Our starting design is a 116-residue nanobody, and its target is thioredoxin from Rubinisphaera brasiliensis.

Target sequence: MAVKHANDSTFSQAVLQSNVPVLVDFHADWCPPCRMMDSTVNEIADELGPNADVVKVNVDDAQETAASYGIRSIPTFAVVHNGQVQTQLTGVVPKDQLLTELQRFTTM

Starting design: EVQLVESGGGQVETGGSLRLSCQASGSTSLILMYAWFRQRPGKEREFVATIEVSDGSTTYGSSVKGRFTISRDNAKSTVYLQMNSLKPEDTAVYYCYAVTEYYVSWGQGTQVTVSS

Modelled complex:
């Protein structure tokens, strides 16, 4: 399944109104550590298929959203379930850790 | 994690000078490089200056080269941006950035306003 993208105008629909858990990847083009995570988030999206969504949020296109969640370091990963942030992890994070946090909320 | 707090912004006339400060705290030993970025009204964030922690090398954006100087005080975990010969187009929110191996952090920014 392809990784989705959201900005300030689409964040609520893509993330808060989702009926599955969402892994949110806050990132920016000027962030080298962010790029290190690209293959990992793609693999997670493929492995979980319809049971979760992966949504990338570029903080330059989503400044109000990033501010509202206190994002001042990137990459930052948030697991959102039923419109609520359940976990927030900063920096380059191992794939298994992201999967563990996200799968707390999948039906599988 | 690294926290950054900028200070020193304010209003100044064209041709004037300001010195911005950025105090780093937390895991400051992880920082490889500091940077200043700015966001002018209605524009994208743009690069201003960098300083490497290891050797003190600096780089500058073309619009500020020769007028701005980045420096740091290693003992205080503080980075400075000396801004001279200020112009109205330098009006922006200035952000301090810290780059580590695992993440990039930034502060809340400080407003600089250069009046005609």
């Amino acid at each position: 399944m392809a990784v989705k993208h959201a900005n300030d105008s689409t964040f609520s629909q893509a993330v808060l109104q989702s009926n599955v858990p969402v892994l949110v990847d806050f990132h920016a083009d000027w962030c080298p550590p962010c790029r290190m995570m690209d293959s990992t988030v793609n693999e997670i999206a493929d492995e979980l298929g319809p049971n979760a969504d992966v949504v990338k949020v570029n903080v330059d296109d989503a400044q109000e959203t990033a501010a509202s969640y206190g994002i001042r370091s990137i990459p930052t990963f948030a697991v959102v379930h039923n419109g609520q942030v359940q976990t927030q992890l900063t920096g380059v994070v191992p794939k298994d850790q992201l999967l563990t946090e996200l799968q707390r909320f999948t039906t599988m | 994690e690294v926290q950054l707090v900028e200070s020193g912004g304010g209003q100044v006339e064209t041709g004037g000078s300001l010195r911005l400060s950025c105090q780093a705290s937390g895991s400051t030993s992880l920082i490889l490089m500091y940077a200043w970025f700015r966001q002018r009204p209605g524009k994208e964030r743009e690069f201003v200056a960098t300083i490497e922690v290891s050797d003190g090398s600096t780089t500058y954006g073309s619009s500020v080269k020769g007028r701005f100087t980045i420096s740091r005080d290693n003992a205080k975990s503080t980075v400075y941006l000396q801004m001279n010969s200020l112009k109205p187009e330098d009006t922006a929110v200035y952000y301090c950035y810290a780059v580590t191996e695992y993440y990039v952090s930034w502060g809340q920014g400080t407003q600089v306003t250069v009046s005609s």

Residues are numbered sequentially along each chain, not by an antibody scheme. Every structure and outcome here is computed, and none has been confirmed by experiment.

The nanobody meets the target mainly through CDR3 and the framework just after it. Backbone hydrogen bonds pair binder Y102, V104 and W106 with target V92, I74 and R72, respectively. Binder Y97, V104 and W106 gather against the target's W30. V104 also touches target C31 and P33, while W106 lies along target I71 to I74.

Around this core, binder Y103 rests on target G91, and binder Q108 on target R72. Binder S105 and E1 hydrogen-bond to target S73, and E1 also to target T90. This design is our first lead, and each trial makes one change to the current lead.

## Trial 1: V99F

Does V99F, in CDR3, gain or lose affinity compared with the starting design?

Prediction: It loses a great deal of affinity.

Binder V99 has no steady contact with the target. With phenylalanine there, the model cannot settle on a reliable pose, so we have no new contacts to explain the loss. We keep the starting design.

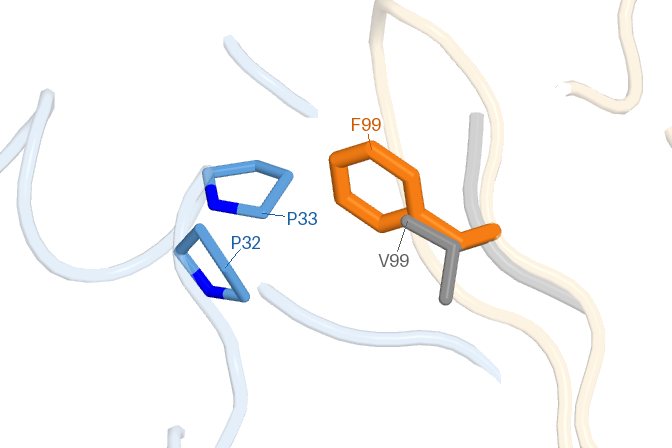
V99F laid onto the earlier design's pose near target P32 and P33, with the old side chain in gray, the new one in orange and target residues in blue. Only one of the repeated predictions is pictured each time, with dashes for its possible hydrogen bonds; the description keeps to bonds found in a majority of the models.

## Trial 2: Y97F

Which way, if either, does binding move with Y97F in CDR3?

Prediction: Upward; binding improves.

Both rings lie against target W30, but phenylalanine lacks the hydroxyl, which may be a poor match for that largely nonpolar surface. Elsewhere, binder R45 gains a salt bridge with target D60, while binder V104 loses touch with target C31. We carry Y97F forward.

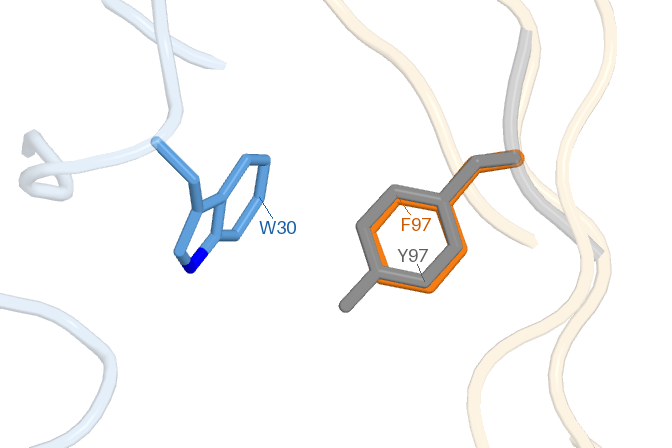
Y97F beside target W30.

## Trial 3: F97L

Does F97L give the target a stronger partner than the current lead?

Prediction: Yes, a stronger one.

Leucine keeps the contact with target W30, and binder V104 regains target C31. Position 97 evidently needs no ring, and a smaller hydrophobic side chain may let its neighbours settle more closely. L97 joins the lead.

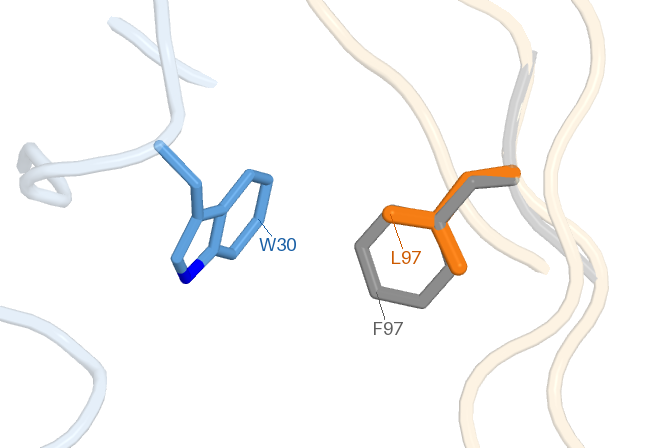
F97L beside target W30.

## Trial 4: Y103K

Can Y103K, in CDR3, out-bind the current lead?

Prediction: No, it falls far short.

In the lead, binder Y103 only brushes target P33, I74, P75, T90 and G91. Lysine hydrogen-bonds to T90 and rests on G91, and binder F37 reaches target W30. But three contacts disappear: binder R45 with target D60, binder S105 with target S73, and binder W106 with target W30. Binder E44 also comes near target D61, a like charge. The local gain seems to come with a costly shift of the wider interface, so Y103 stays.

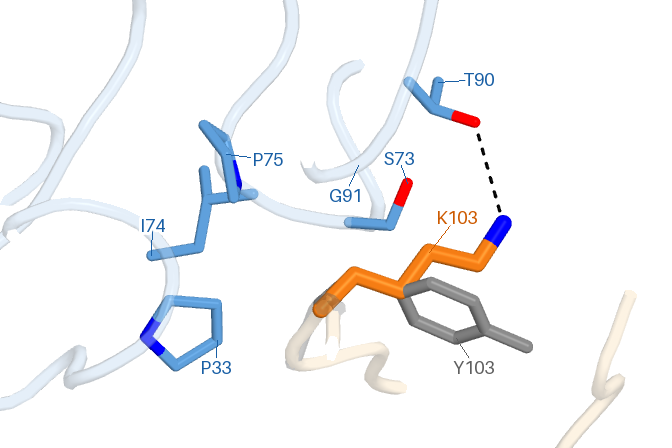
Y103K among target P33, S73, I74, P75, T90 and G91.

## Trial 5: Y103I

Does Y103I give us any reason to worry about binding?

Prediction: Yes, binding worsens.

Isoleucine presses on target S73, T90 and G91, making firmer contact than tyrosine does. Yet binder R45 and S105 again lose their bonds to target D60 and S73. Since isoleucine is neutral, charge alone cannot explain the losses at this position; the flat ring may help hold the loop in place. We keep Y103.

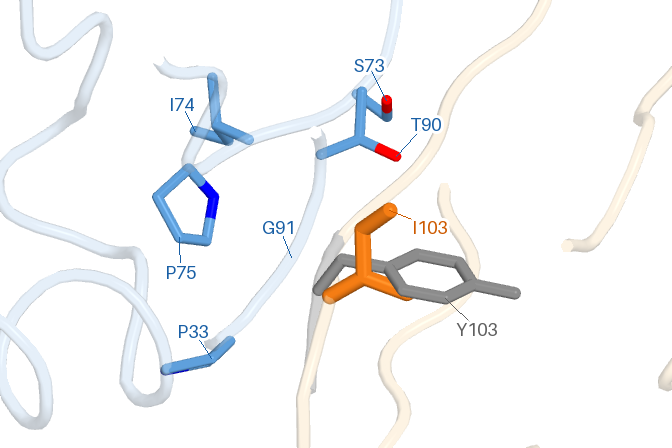
Y103I among target P33, S73, I74, P75, T90 and G91.

## Trial 6: V99F

With L97 in place, does V99F gain or lose affinity?

Prediction: It gains affinity.

Where valine makes no steady contact, F99 lies against target W30 and P32, and binder F37 also reaches W30. Aromatic rings pair well with both tryptophan and proline.

The only difference from trial 1 is leucine instead of tyrosine at 97, which perhaps leaves room for the new ring. The same change can have opposite effects depending on its neighbours. The lead now carries L97 and F99.

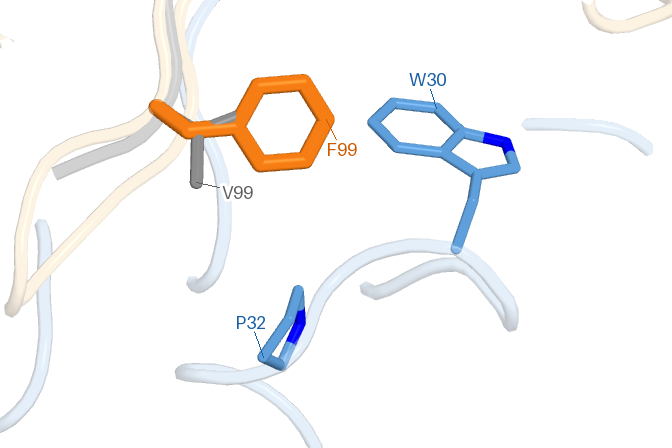
V99F beside target W30 and P32.

## Trial 7: Y102F

In which direction, if any, does Y102F in CDR3 shift binding?

Prediction: There is no appreciable shift.

Binder Y102 rests on target V92 and shares a backbone hydrogen bond with it. Phenylalanine does both, which suggests that the hydroxyl contributes little. A tie leaves the lead unchanged.

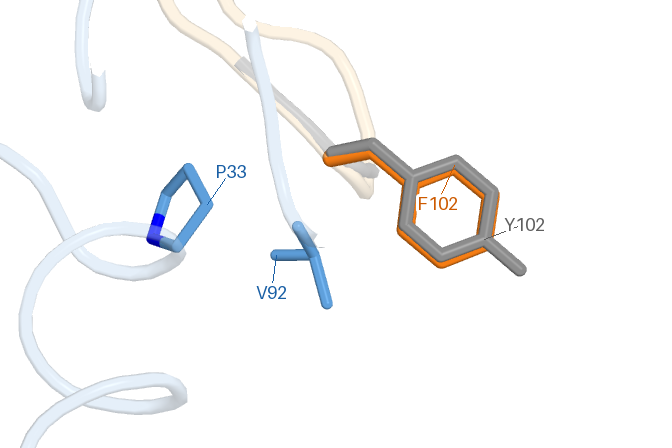
Y102F near target P33 and V92.

## Trial 8: Y102L

Does Y102L offer the target a stronger partner?

Prediction: No, an equivalent one.

Leucine also preserves the packing and the backbone bond with target V92. The ring itself therefore appears dispensable here. Y102 remains.

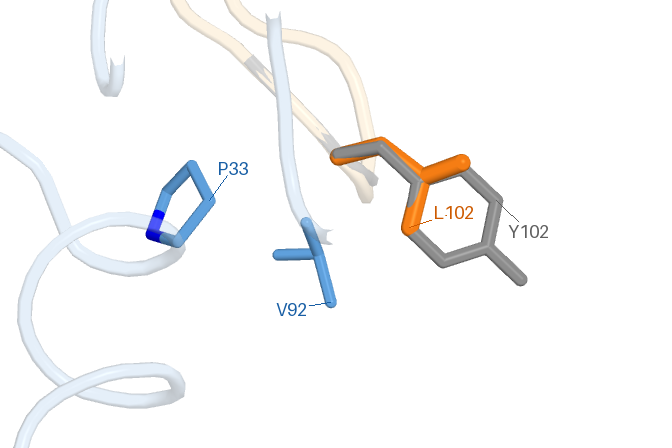
Y102L near target P33 and V92.

## Trial 9: E101L

Can E101L, also in CDR3, bind more tightly than the current lead?

Prediction: No, it ties.

Binder E101 merely grazes target P33 and M36. Leucine grazes those and V92, without settling against any of them. A hydrophobic side chain probably earns little this far out on the rim, and we keep E101.

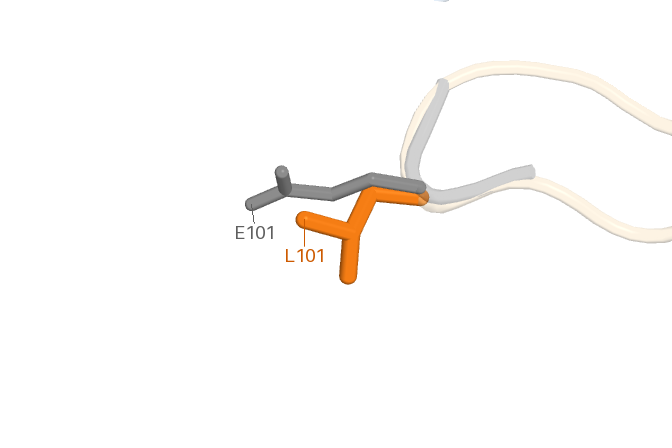
E101L, with no target residue close enough to be drawn.

## Trial 10: Y102W

Is Y102W a cause for concern about binding?

Prediction: No, it seems to leave binding alone.

Tryptophan keeps both interactions with target V92 and extends to target M36. That is a reasonable hydrophobic pairing, but an added contact need not bring an overall benefit. The lead stands.

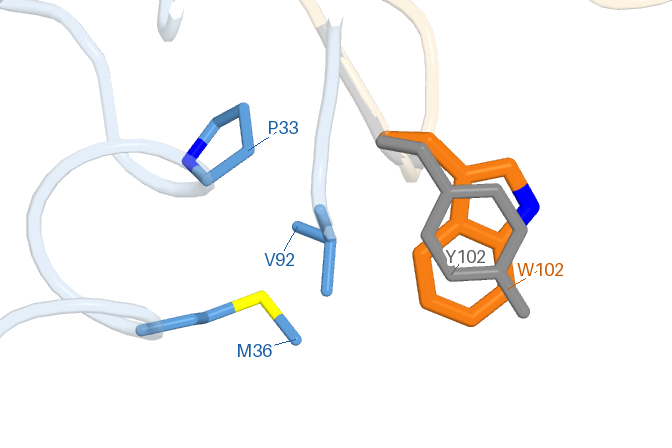
Y102W near target P33, M36 and V92.

## Trial 11: F99E

Does F99E gain or lose affinity against the current lead?

Prediction: It loses affinity.

Glutamate still touches target P32 but gives up target W30, and binder F37 loses W30 as well. A charged carboxylate is probably a poor substitute for a ring on this nonpolar patch. F99 stays.

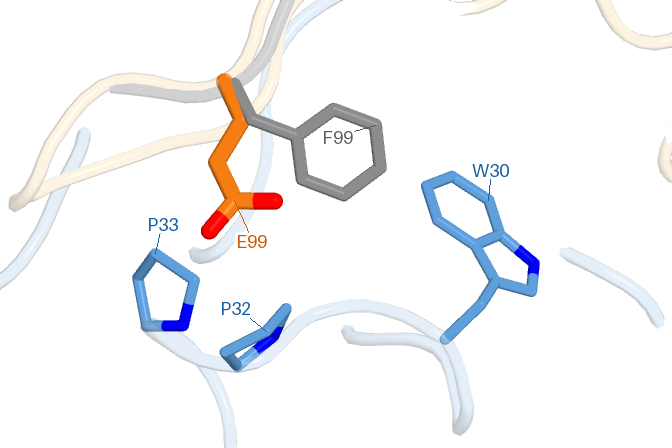
F99E near target W30, P32 and P33.

## Trial 12: V104T

Which way, if either, does binding go with V104T in CDR3?

Prediction: Sharply downward.

Binder V104 nestles against target W30, C31 and P33. Threonine keeps W30 and the backbone bond to target I74, but loses C31 and P33. It has nearly the same shape as valine, with a hydroxyl replacing one methyl, so the likely problem is a polar group in a hydrophobic hollow. We keep V104.

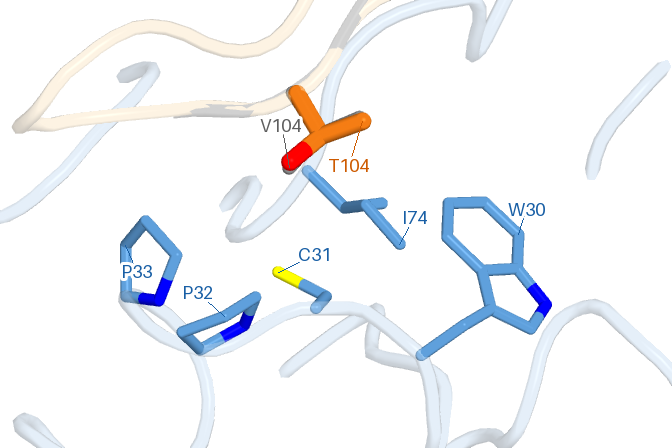
V104T among target W30, C31, P32, P33 and I74.

## Trial 13: V104W

Does V104W make the nanobody a stronger partner?

Prediction: No, a much weaker one.

Tryptophan retains all of valine's contacts and adds target P32, while binder F99 loses its hold on that same proline. The contacts alone hardly explain so large a drop, though the bulky ring may crowd a site that fits valine. The lead is unchanged.

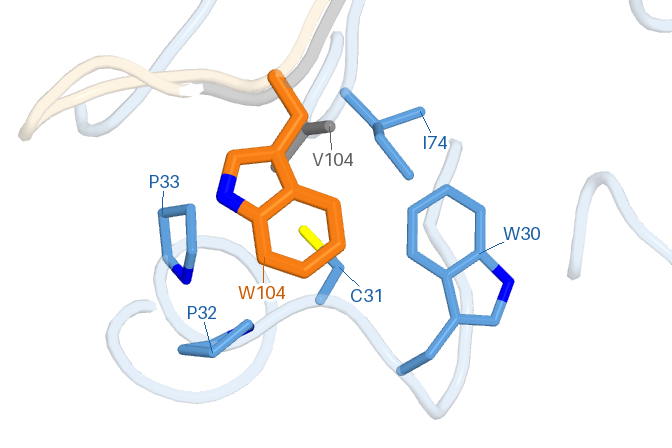
V104W among target W30, C31, P32, P33 and I74.

## Trial 14: V104E

Can V104E out-bind the current lead?

Prediction: No, it falls short by a wide margin.

The model finds no dependable pose, so we cannot say which contacts survive. Placing a charge where valine meets target W30, C31 and P33 would plausibly be costly, in keeping with the threonine result. V104 remains.

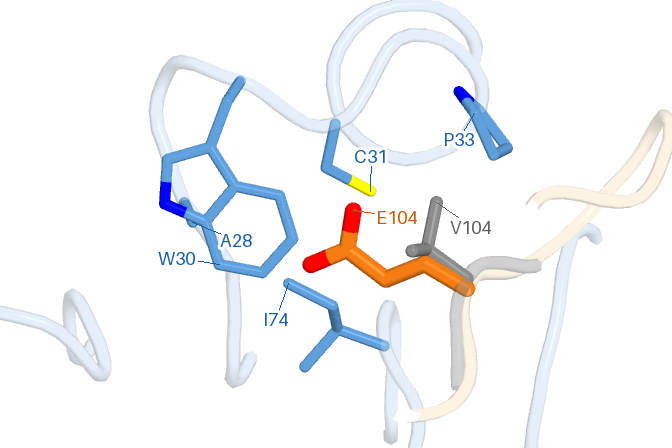
V104E laid onto the earlier design's pose, near target A28, W30, C31, P33 and I74.

## Trial 15: F99L

Should we have any concern about binding with F99L?

Prediction: Yes, binding weakens.

Leucine touches target P33 in place of W30 and P32. Binder F37 loses target W30, and binder V104 loses target C31 and P33. Being hydrophobic is apparently not enough at 99: the broad ring seems to support the packing around it. We keep F99.

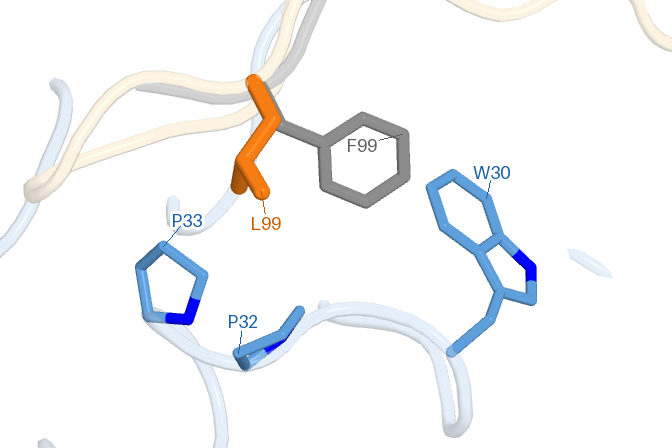
F99L near target W30, P32 and P33.

## Trial 16: Y103F

Does Y103F gain or lose affinity relative to the current lead?

Prediction: Neither; affinity is about the same.

Like tyrosine, phenylalanine skims target P33, S73, I74, P75 and G91, although it no longer brushes T90. Binder V104 gains a backbone hydrogen bond to target S73, with no evident benefit. The hydroxyl at 103 appears optional, and the lead stays as it is.

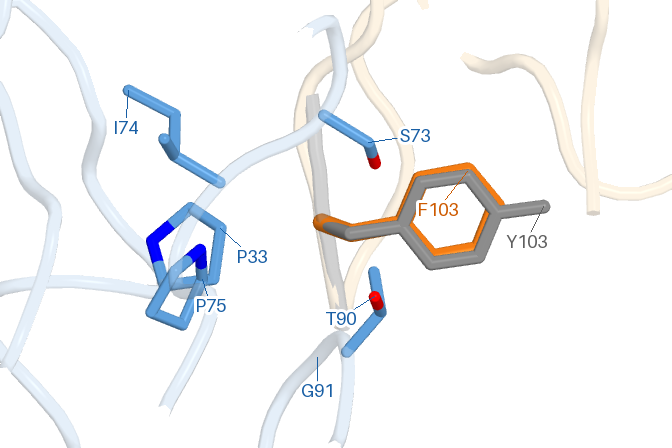
Y103F among target P33, S73, I74, P75, T90 and G91.

## Trial 17: Y103W

In which direction, if any, does Y103W move binding?

Prediction: It holds roughly level.

Tryptophan makes the same light contacts as phenylalanine, and no bonds are lost elsewhere. All three aromatic residues do about equally well, unlike lysine and isoleucine, which supports the idea that a flat ring suits this position. Y103 remains.

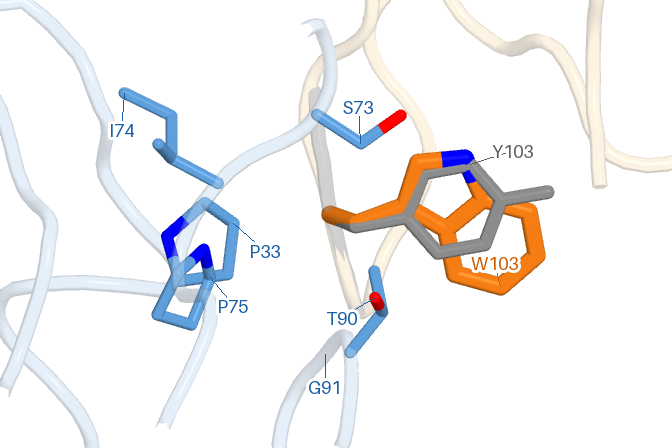
Y103W among target P33, S73, I74, P75, T90 and G91.

## Trial 18: Y102T

Does Y102T give the target a stronger partner than the current lead?

Prediction: No, a comparable one.

Even small, polar threonine keeps the packing and the backbone bond with target V92. Position 102 probably contributes mostly through its backbone, which would explain its tolerance of such different side chains. We keep Y102.

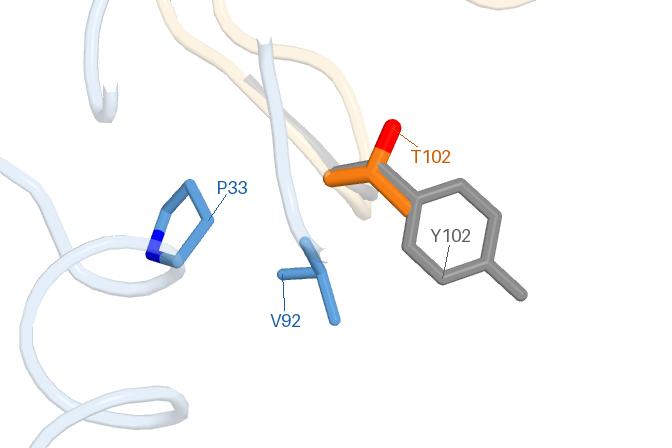
Y102T near target P33 and V92.

## What does this target want?

The best design is the lead from trial 6. It differs from the start by Y97L and V99F, has a confidently modelled interface, and is predicted to bind far better.

Final design: EVQLVESGGGQVETGGSLRLSCQASGSTSLILMYAWFRQRPGKEREFVATIEVSDGSTTYGSSVKGRFTISRDNAKSTVYLQMNSLKPEDTAVYYCLAFTEYYVSWGQGTQVTVSS

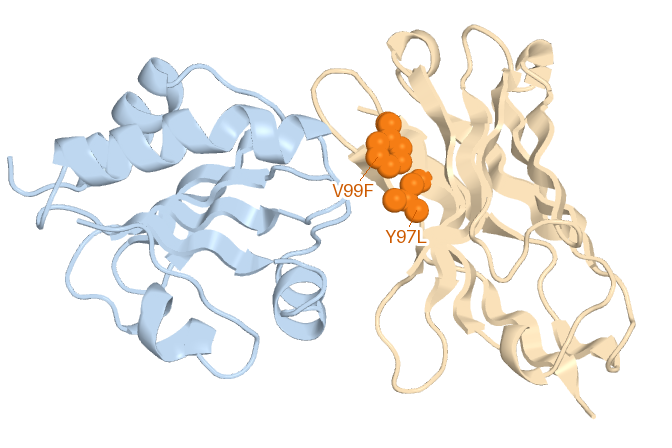
The whole final complex, with the target in pale blue, the binder in pale orange and the side chains that differ from the start as orange spheres.

The predictions favor a hydrophobic cluster around target W30, made of binder F37, L97, F99, V104 and W106. Beside it, binder 102, 104 and 106 pair through their backbones with target V92, I74 and R72. Polar contacts complete the interface: binder R45 with target D60, binder Q39 with target Q63, and binder E1 and S105 with target S73. The side chains of F37, W106 and these polar residues are never varied, so their importance is inferred from contacts alone.

Among the residues tried, the predictions favor leucine at binder 97, phenylalanine at 99 once that leucine is present, an aromatic ring at 103 and valine at 104. Positions 101 and 102 tolerate the changes tried but gain nothing from them. What the predictions count against is pairing F99 with Y97, giving up the ring at 99 or 103, and above all putting polarity, charge or bulk at 104.